# Reading a nanobody interface on a diguanylate cyclase domain

The target is a diguanylate cyclase domain-containing protein from Priestia, and the binder is a nanobody. Residues are numbered sequentially along each chain as shown.

Target sequence: MLLDRESPELLAILFLDLERFKSINDTHGHHHGDVLLRRVAERLRKCIPSSDFISRHGGDEFILVLHSLKTVEEIEEMTEQIVKEMSLPFYIDGDKVLTSTSVGISLFSKECQQHIIP

Starting binder sequence: DVQLVESGGGLVQPGGSLRLSCAASGRTLSVYTMGWFRQAPGKAREFVVAIRRSGTTEDAVSLEGRFTISRDNAKNTVYLQINSLRPEDTAVYYCASQDRLLIGRPIKEEDFAYWGQGTLVTVSS

A model of the two together, with the target as the first chain:
């Protein structure tokens, strides 16, 4: 089996912020906010490989740890799909809730745990 | 450490053109969004133009397409071509780089972590 010694293995940490989460809580109450967070986690889980990790950090922030993708292009494409999926409506107790996300991506080499692309 | 060094500024006549360069060290420019900003005397710094990893460019609408960004990956350098120069284009021009990939977010000055020292462009009146 061949290893690609010319390309470093990638680790990506994605920081996702939900836009308008405070506004949703203020408009629809904390129940809707709590359900929204669960629905977001479920949708995110479906967007990434099963071996990659999702964690919630704080009220409206999610962290994804992606180690299964091999190129920056693959990570970018998945992230763009995530942004697209998060713009699709969520339905909570019959109410249509719209949100959006912005995503920051930090890239590391698995061998050194350093930014491999400075 | 990441360094961005602008060059190519100077005195030009109205209607002229100028090309600014931004050479980077300590960072591969082709990975991250690169941008040009400018600050005229007594004014806030403002966005001029940016190029994303994909090569997609975005410019300030008020500048009417007179400002074009490009990059040369082999030289780790971005360029700003300024055409049809006007006296109001007189400013210090700054090259800047984001420090991570940002998706789903418009160009904002606050998202640029690395900045050059700037190069002065003066358009004679």
């Amino acid at each position: 089996m061949l290893l690609d010694r010319e390309s470093p293995e990638l680790l990506a940490i994605l920081f996702l912020d939900l836009e308008r989460f405070k506004s949703i809580n203020d408009t629809h109450g904390h129940h809707h906010g709590d359900v929204l967070l669960r629905r977001v986690a479920e949708r995110l889980r479906k967007c990434i490989p099963s071996s990659d990790f999702i964690s919630r950090h704080g009220g409206d922030e999610f962290i994804l740890v992606l180690h299964s993708l091999k190129t920056v292009e693959e990570i970018e494409e998945m992230t763009e799909q995530i942004v697209k999926e998060m713009s699709l409506p969520f339905y909570i107790d019959g109410d249509k809730v719209l949100t959006s996300t912005s995503v920051g991506i930090s890239l590391f080499s698995k061998e050194c745990q350093q930014h491999i692309i400075p | 450490d990441v360094q961005l060094v602008e060059s190519g500024g100077g005195l030009v006549q109205p209607g002229g053109s100028l090309r600014l360069s931004c050479a980077a060290s300590g960072r591969t420019l082709s990975v991250y969004t690169m941008g040009w900003f400018r600050q005229a005397p007594g004014k806030a710094r403002e966005f001029v133009v940016a190029i994303r990893r994909s090569g997609t460019t975005e410019d300030a609408v008020s500048l009417e397409g007179r400002f074009t960004i490009s990059r040369d990956n082999a030289k780790n350098t971005v360029y700003l071509q300024i055409n049809s120069l006007r006296p109001e284009d007189t400013a210090v021009y700054y090259c800047a780089s984001q420090d991570r990939l940002l998706i789903g977010r418009p160009i904002k000055e606050e998202d640029f972590a690395y900045w050059g020292q700037g190069t002065l462009v003066t358009v004679s009146s």

Every structure and every binding outcome below is computed from models of the two proteins together; none has been measured.

## CDR3 and CDR2 along a strand and a helix

The working design is, for now, the starting nanobody. The first candidate changes the third binding loop, CDR3. Is arginine 100 to tyrosine likely to strengthen binding?

Result: No, it probably weakens it, and the working design stays as it is. The binder's Arg100 packs against the target's Gly104, on a strand. With Tyr100 the model offers no dependable placement, so its new contacts are unknown. The single old contact doesn't explain the loss.

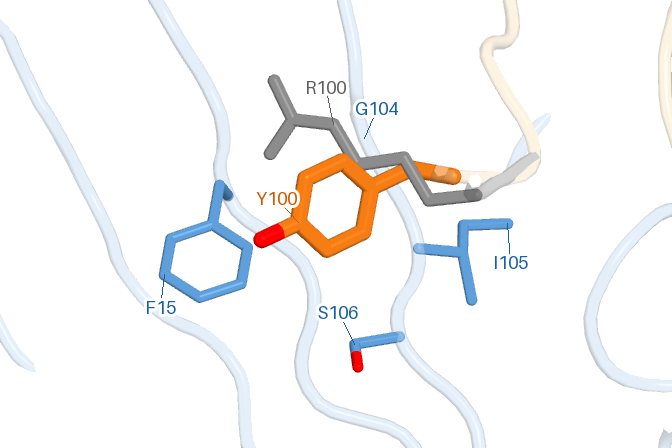
Arginine 100 to tyrosine on the binder, with the old side chain in gray, the new one in orange and the target's Phe15, Gly104, Ile105 and Ser106 in blue. In every panel, a dashed line is a polar contact in that particular model; the text follows the consensus of the predictions, so the two can differ.

The next candidate moves one residue along CDR3. How would leucine 101 to aspartate change the binder's engagement with the target?

Result: It is predicted to weaken engagement by a large margin, so leucine stays. Leu101 packs on the target's Ile105 and pairs with it backbone to backbone. The aspartate version has no trustworthy pose. A likely reason is that a negative charge is poorly suited to a place beside greasy isoleucine.

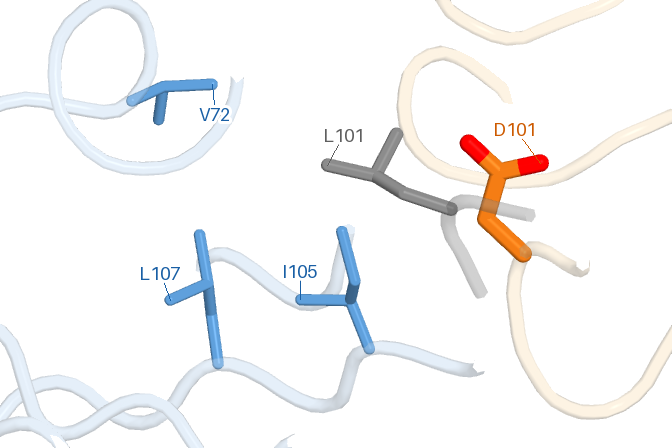
Leucine 101 to aspartate, shown with the target's Val72, Ile105 and Leu107.

Now to CDR2, the second loop. Would arginine 53 to lysine be a step backward for this binder?

Result: Yes, binding is expected to worsen greatly, and arginine is kept. Arg53 packs on the target's Val72 and forms salt bridges with Glu73 and Glu76, all on one helix. Lysine is also positively charged, yet its placement can't be modelled with confidence. Charge alone is perhaps not enough here; arginine's larger, flatter head group may matter too.

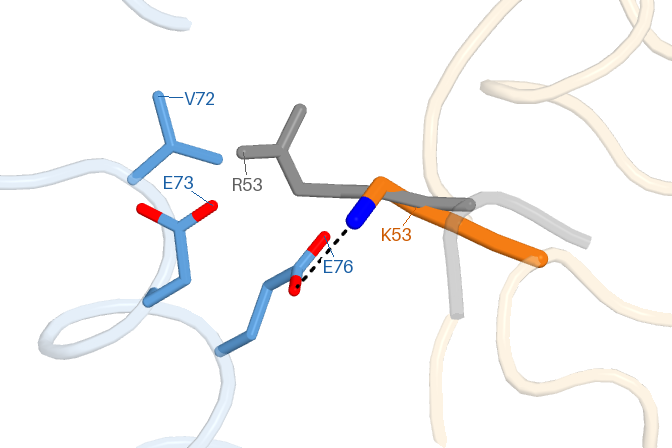
Arginine 53 to lysine, shown with the target's Val72, Glu73 and Glu76.

Back in CDR3, will leucine 102 to aspartate let the binder engage the target more strongly?

Result: No, far less strongly by prediction, and the candidate is dropped. Leu102 has only slight contact with the target's Val103 and Gly104. Aspartate's own contacts can't be read, as its pose is unreliable. The old contacts name no positively charged partner for it, which may be part of the problem.

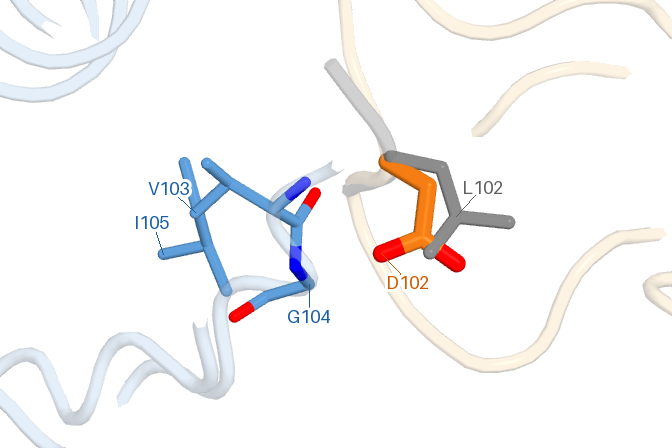
Leucine 102 to aspartate, the variant laid onto the earlier design's pose, with the target's Val103, Gly104 and Ile105.

## CDR1 by the chain end, and CDR3 beside it

CDR1 is the first binding loop. Is valine 31 to arginine likely to strengthen binding?

Result: No, it probably weakens it severely, so valine remains. Val31 packs on the target's Ile117, next to the last residue of the chain shown. The model can't settle where Arg31 goes. Plausibly, a small greasy side chain suits isoleucine better than a long charged one.

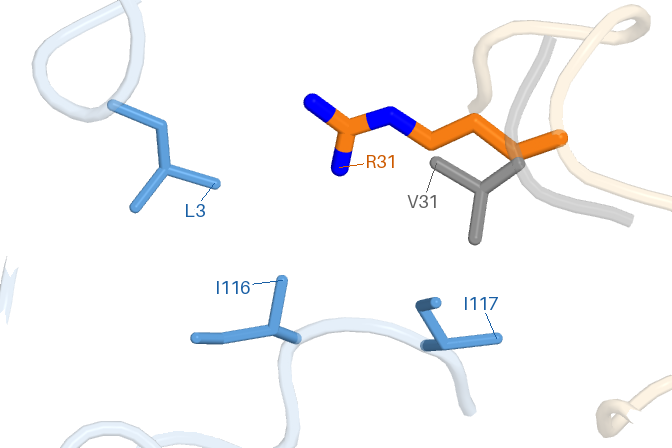
Valine 31 to arginine, shown with the target's Leu3, Ile116 and Ile117.

Position 101 returns with a greasy replacement. How would leucine 101 to phenylalanine change the binder's engagement with the target?

Result: It is predicted to weaken engagement, though less drastically than aspartate did, and leucine stays. Leu101 still has its packing and backbone pairing with the target's Ile105 to lose. No firm pose emerges for Phe101. Being greasy is evidently not sufficient, and the bulk of the aromatic ring may be what fits badly.

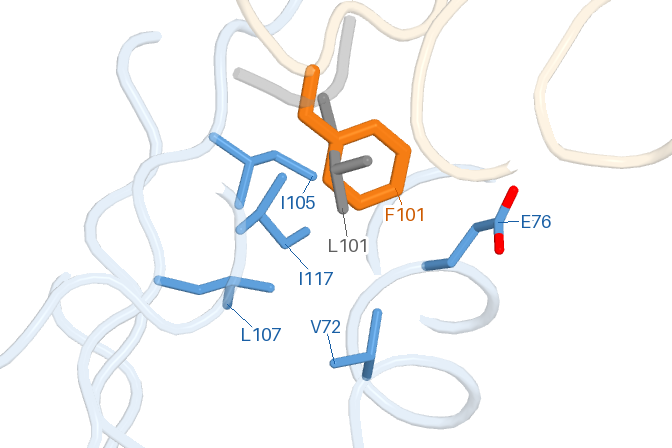
Leucine 101 to phenylalanine, shown with the target's Val72, Glu76, Ile105, Leu107 and Ile117.

In CDR1 again, would tyrosine 32 to phenylalanine be a step backward for this binder?

Result: Yes, binding is expected to worsen, and tyrosine is retained. Tyr32 packs on the target's Ile117, and its side chain hydrogen-bonds to that residue's backbone. Phenylalanine keeps the ring but lacks the hydroxyl, so it can't make that bond, a probable reason for the loss. Its actual position is uncertain in the model.

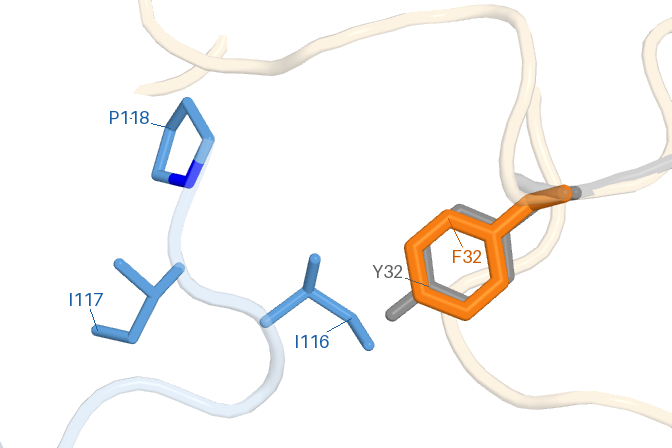
Tyrosine 32 to phenylalanine, shown with the target's Ile116, Ile117 and Pro118.

## Arg53 on the helix, and the core of CDR3

A second replacement is tried in CDR2. Will arginine 53 to tyrosine let the binder engage the target more strongly?

Result: No, far less strongly by prediction, and the working design is unchanged. At stake are the same packing on the target's Val72 and salt bridges with Glu73 and Glu76. Tyrosine is uncharged and can't form those bridges, which likely contributes. The model doesn't place it reliably.

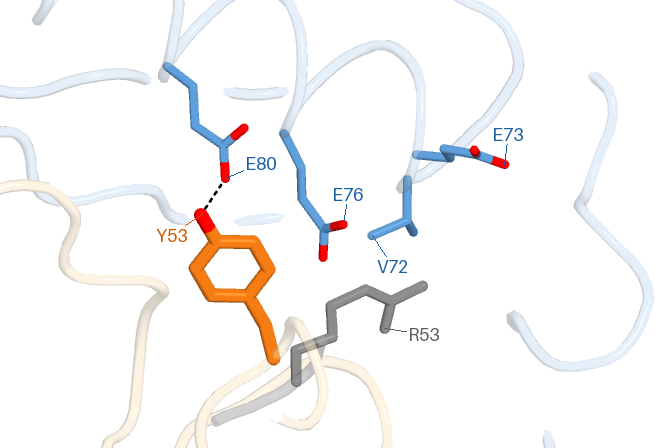
Arginine 53 to tyrosine, shown with the target's Val72, Glu73, Glu76 and Glu80.

A subtler substitution follows in CDR3. Is isoleucine 103 to leucine likely to strengthen binding?

Result: No, it probably weakens it a great deal, so isoleucine stays. Ile103 packs on the target's helix at Thr79, Glu80 and Val83, and pairs backbone to backbone with Val103 on a strand. Leucine is just as greasy and has the same number of atoms, so its different branching may be what counts. Its pose is too uncertain to check.

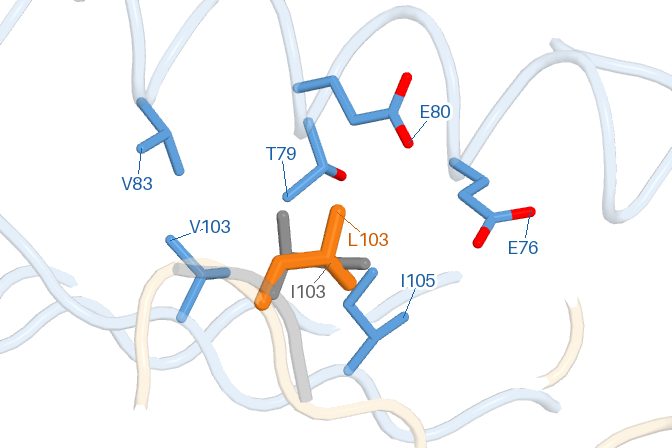
Isoleucine 103 to leucine, shown with the target's Glu76, Thr79, Glu80, Val83, Val103 and Ile105.

The reverse exchange comes at position 101. How would leucine 101 to isoleucine change the binder's engagement with the target?

Result: It is predicted to strengthen engagement, and Ile101 joins the working design. The new residue keeps both the packing on the target's Ile105 and the backbone pairing with it. Elsewhere, the binder's Tyr32 no longer packs on Ile117. The listed contacts show no gain, so they don't explain the improvement; a better-fitting side-chain shape is only a possibility.

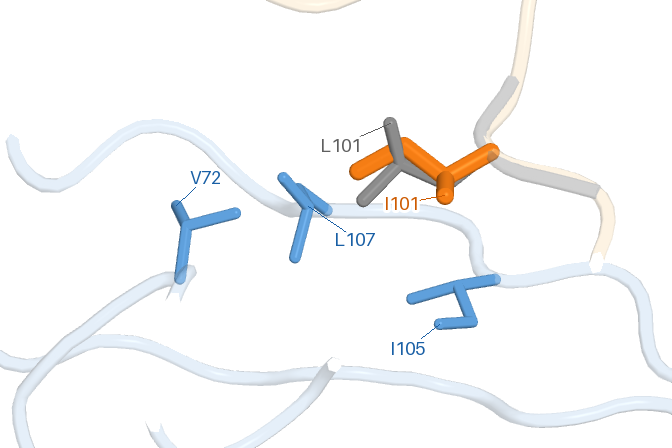
Leucine 101 to isoleucine, shown with the target's Val72, Ile105 and Leu107.

With Ile101 in place, would arginine 53 to alanine be a step backward for this binder?

Result: Yes, binding is expected to worsen greatly, and arginine is kept. Alanine is tiny and uncharged, so it can replace neither the salt bridges to the target's Glu73 and Glu76 nor much of the packing on Val72. That probably accounts for the loss, although no secure pose shows what remains.

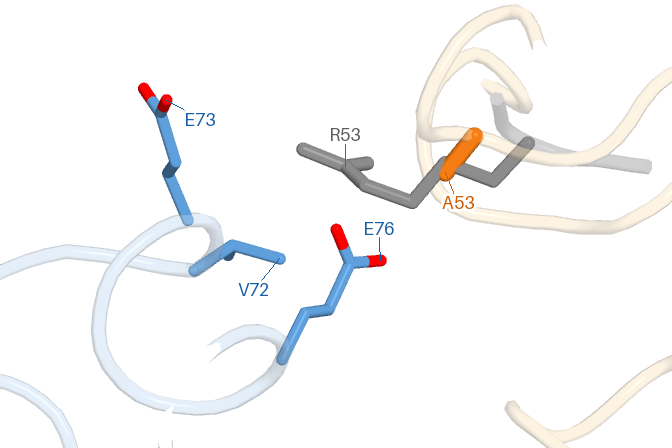
Arginine 53 to alanine, shown with the target's Val72, Glu73 and Glu76.

## The edge of CDR1 and the tip of CDR3

The next candidate is in CDR1. Will serine 30 to valine let the binder engage the target more strongly?

Result: No, about as strongly by prediction, and the working design keeps serine. Neither Ser30 nor Val30 holds a steady contact with the target. Trading a small polar side chain for a greasy one probably matters little when it touches nothing.

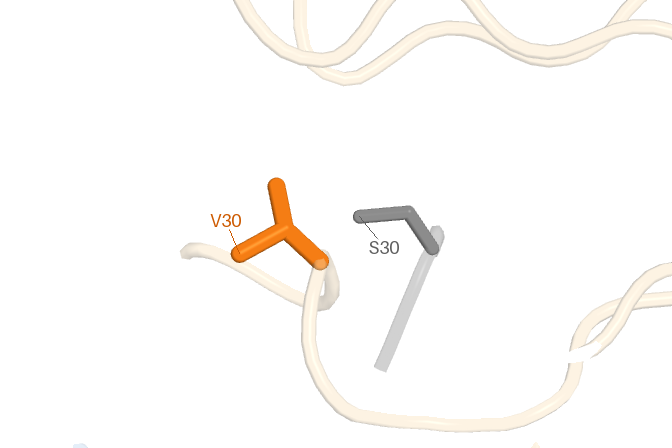
Serine 30 to valine, where no target residue is close enough to be drawn.

An earlier substitution is now retried beside Ile101. Is arginine 100 to tyrosine likely to strengthen binding?

Result: No, it probably weakens it again, and arginine stays. This time the pose can be read. Arg100 only grazes the target's Gly104, Ile105 and Ser106, while Tyr100 packs on Ile105 and Ser106. The contacts look fuller, yet the prediction is worse, and nothing in them explains why.

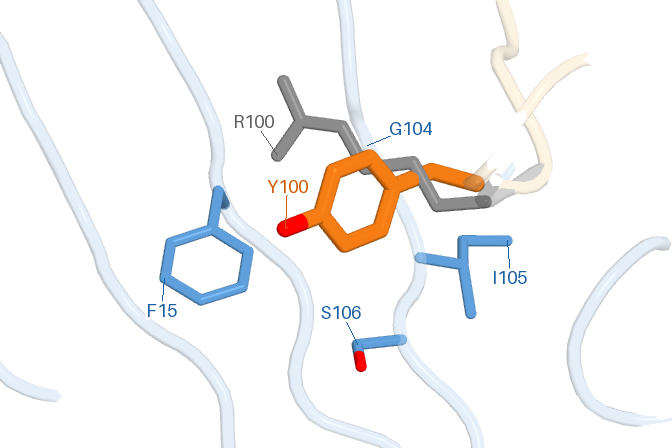
Arginine 100 to tyrosine beside Ile101, shown with the target's Phe15, Gly104, Ile105 and Ser106.

Position 102 is also revisited. How would leucine 102 to phenylalanine change the binder's engagement with the target?

Result: It is predicted to strengthen engagement, and Phe102 is carried forward. Where Leu102 made only light contact with the target's Val103 and Gly104, Phe102 packs on Gly104. Its neighbor Arg100 gains packing on Phe15 and Ile105 and a hydrogen bond to Ser106. The larger aromatic surface may help directly, with the contacts of Arg100 adding to it.

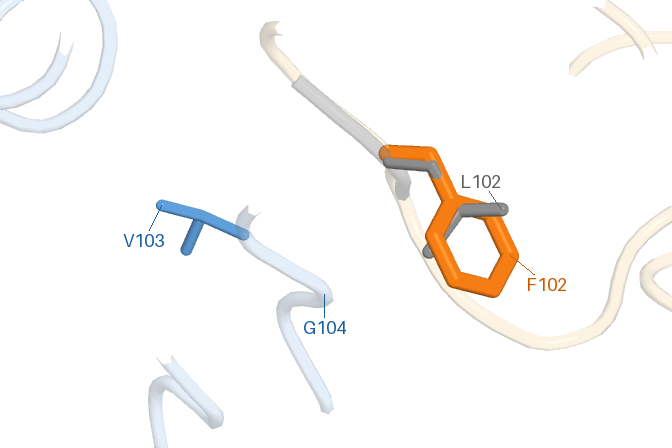
Leucine 102 to phenylalanine, shown with the target's Val103 and Gly104.

## CDR1 again, then both sides of the helix contact

Would tyrosine 32 to proline be a step backward for this binder?

Result: No, a step forward by prediction, and Pro32 enters the working design. By this point Tyr32 packs only on the target's Pro118, and its earlier hydrogen bond is no longer present. Pro32 has no steady contact itself, but the whole pose shifts. The binder's Leu29 now packs on Leu107 and Phe108, and Ser30 on Val72, while Ile103 loses Val83. The gain may come from this greasy contact by Leu29 rather than from proline's own touch.

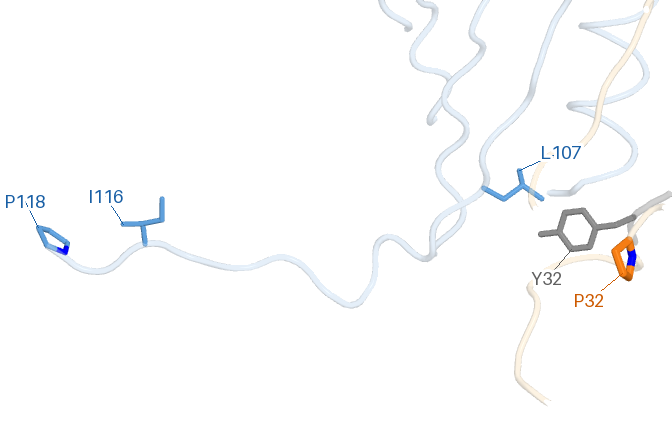
Tyrosine 32 to proline, shown with the target's Leu107, Ile116 and Pro118.

Will isoleucine 101 to valine let the binder engage the target more strongly?

Result: No, far less strongly by prediction, and Ile101 stays. Valine keeps the packing and backbone pairing with the target's Ile105, but loses the packing that Ile101 had on Glu76. Arg100 also stops packing on Ser106. Valine is one carbon shorter, which could explain the lost reach to Glu76.

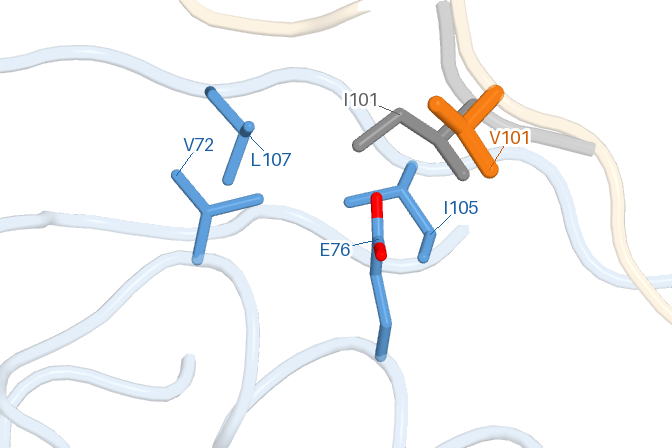
Isoleucine 101 to valine, shown with the target's Val72, Glu76, Ile105 and Leu107.

Is arginine 53 to phenylalanine likely to strengthen binding?

Result: No, it probably weakens it severely, and arginine is retained. In the working design Arg53 packs on the target's Val72 and Glu76 and forms a salt bridge with Glu76. Phe53 packs only on Glu76, and the pose shifts. An uncharged ring can't replace the salt bridge, a likely part of the loss.

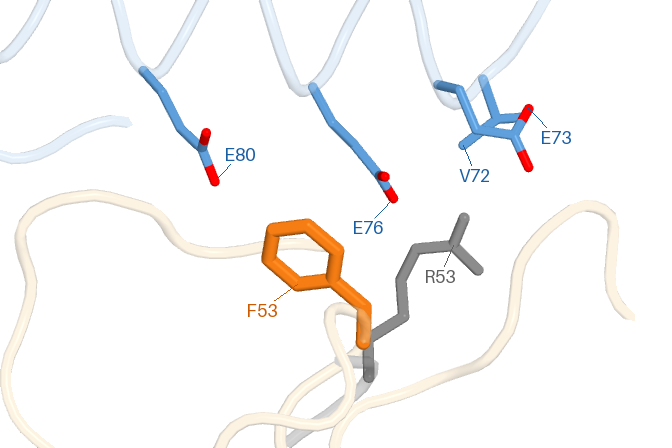
Arginine 53 to phenylalanine, shown with the target's Val72, Glu73, Glu76 and Glu80.

## The whole interface, and what this target wants

The best design overall carries Pro32, Ile101 and Phe102, and is predicted to bind far more strongly than the starting nanobody.

Final binder sequence: DVQLVESGGGLVQPGGSLRLSCAASGRTLSVPTMGWFRQAPGKAREFVVAIRRSGTTEDAVSLEGRFTISRDNAKNTVYLQINSLRPEDTAVYYCASQDRIFIGRPIKEEDFAYWGQGTLVTVSS

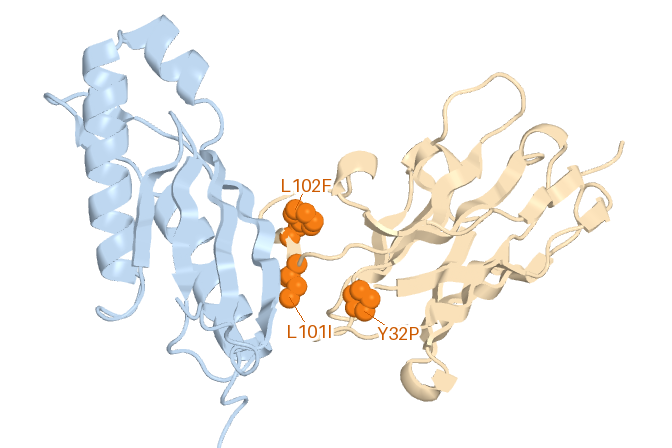
The whole final complex, with the target in pale blue, the binder in pale orange and the side chains that differ from the start as orange spheres.

The predictions favor a binder that grips both a helix and the neighboring strands of this target.

On the helix, position 53 calls for arginine, which meets Val72 and Glu76. Lysine, tyrosine, alanine and phenylalanine are all predicted to be far worse, so neither charge nor an aromatic ring alone appears to be enough.

Along the strands, position 101 favors isoleucine, while valine, leucine, phenylalanine and aspartate all fare worse. Position 103 also favors isoleucine over leucine, the only alternative tried. Position 102 prefers a large aromatic phenylalanine and tolerates aspartate badly. Arginine is the better choice at position 100, for reasons the contacts leave open.

In CDR1, proline at position 32 is favored once Ile101 and Phe102 are present; whether it would help without them is untested. Arginine at position 31 is best avoided. Valine at position 30 made no difference before the pose shifted, but Ser30 now touches Val72, so that result may no longer hold.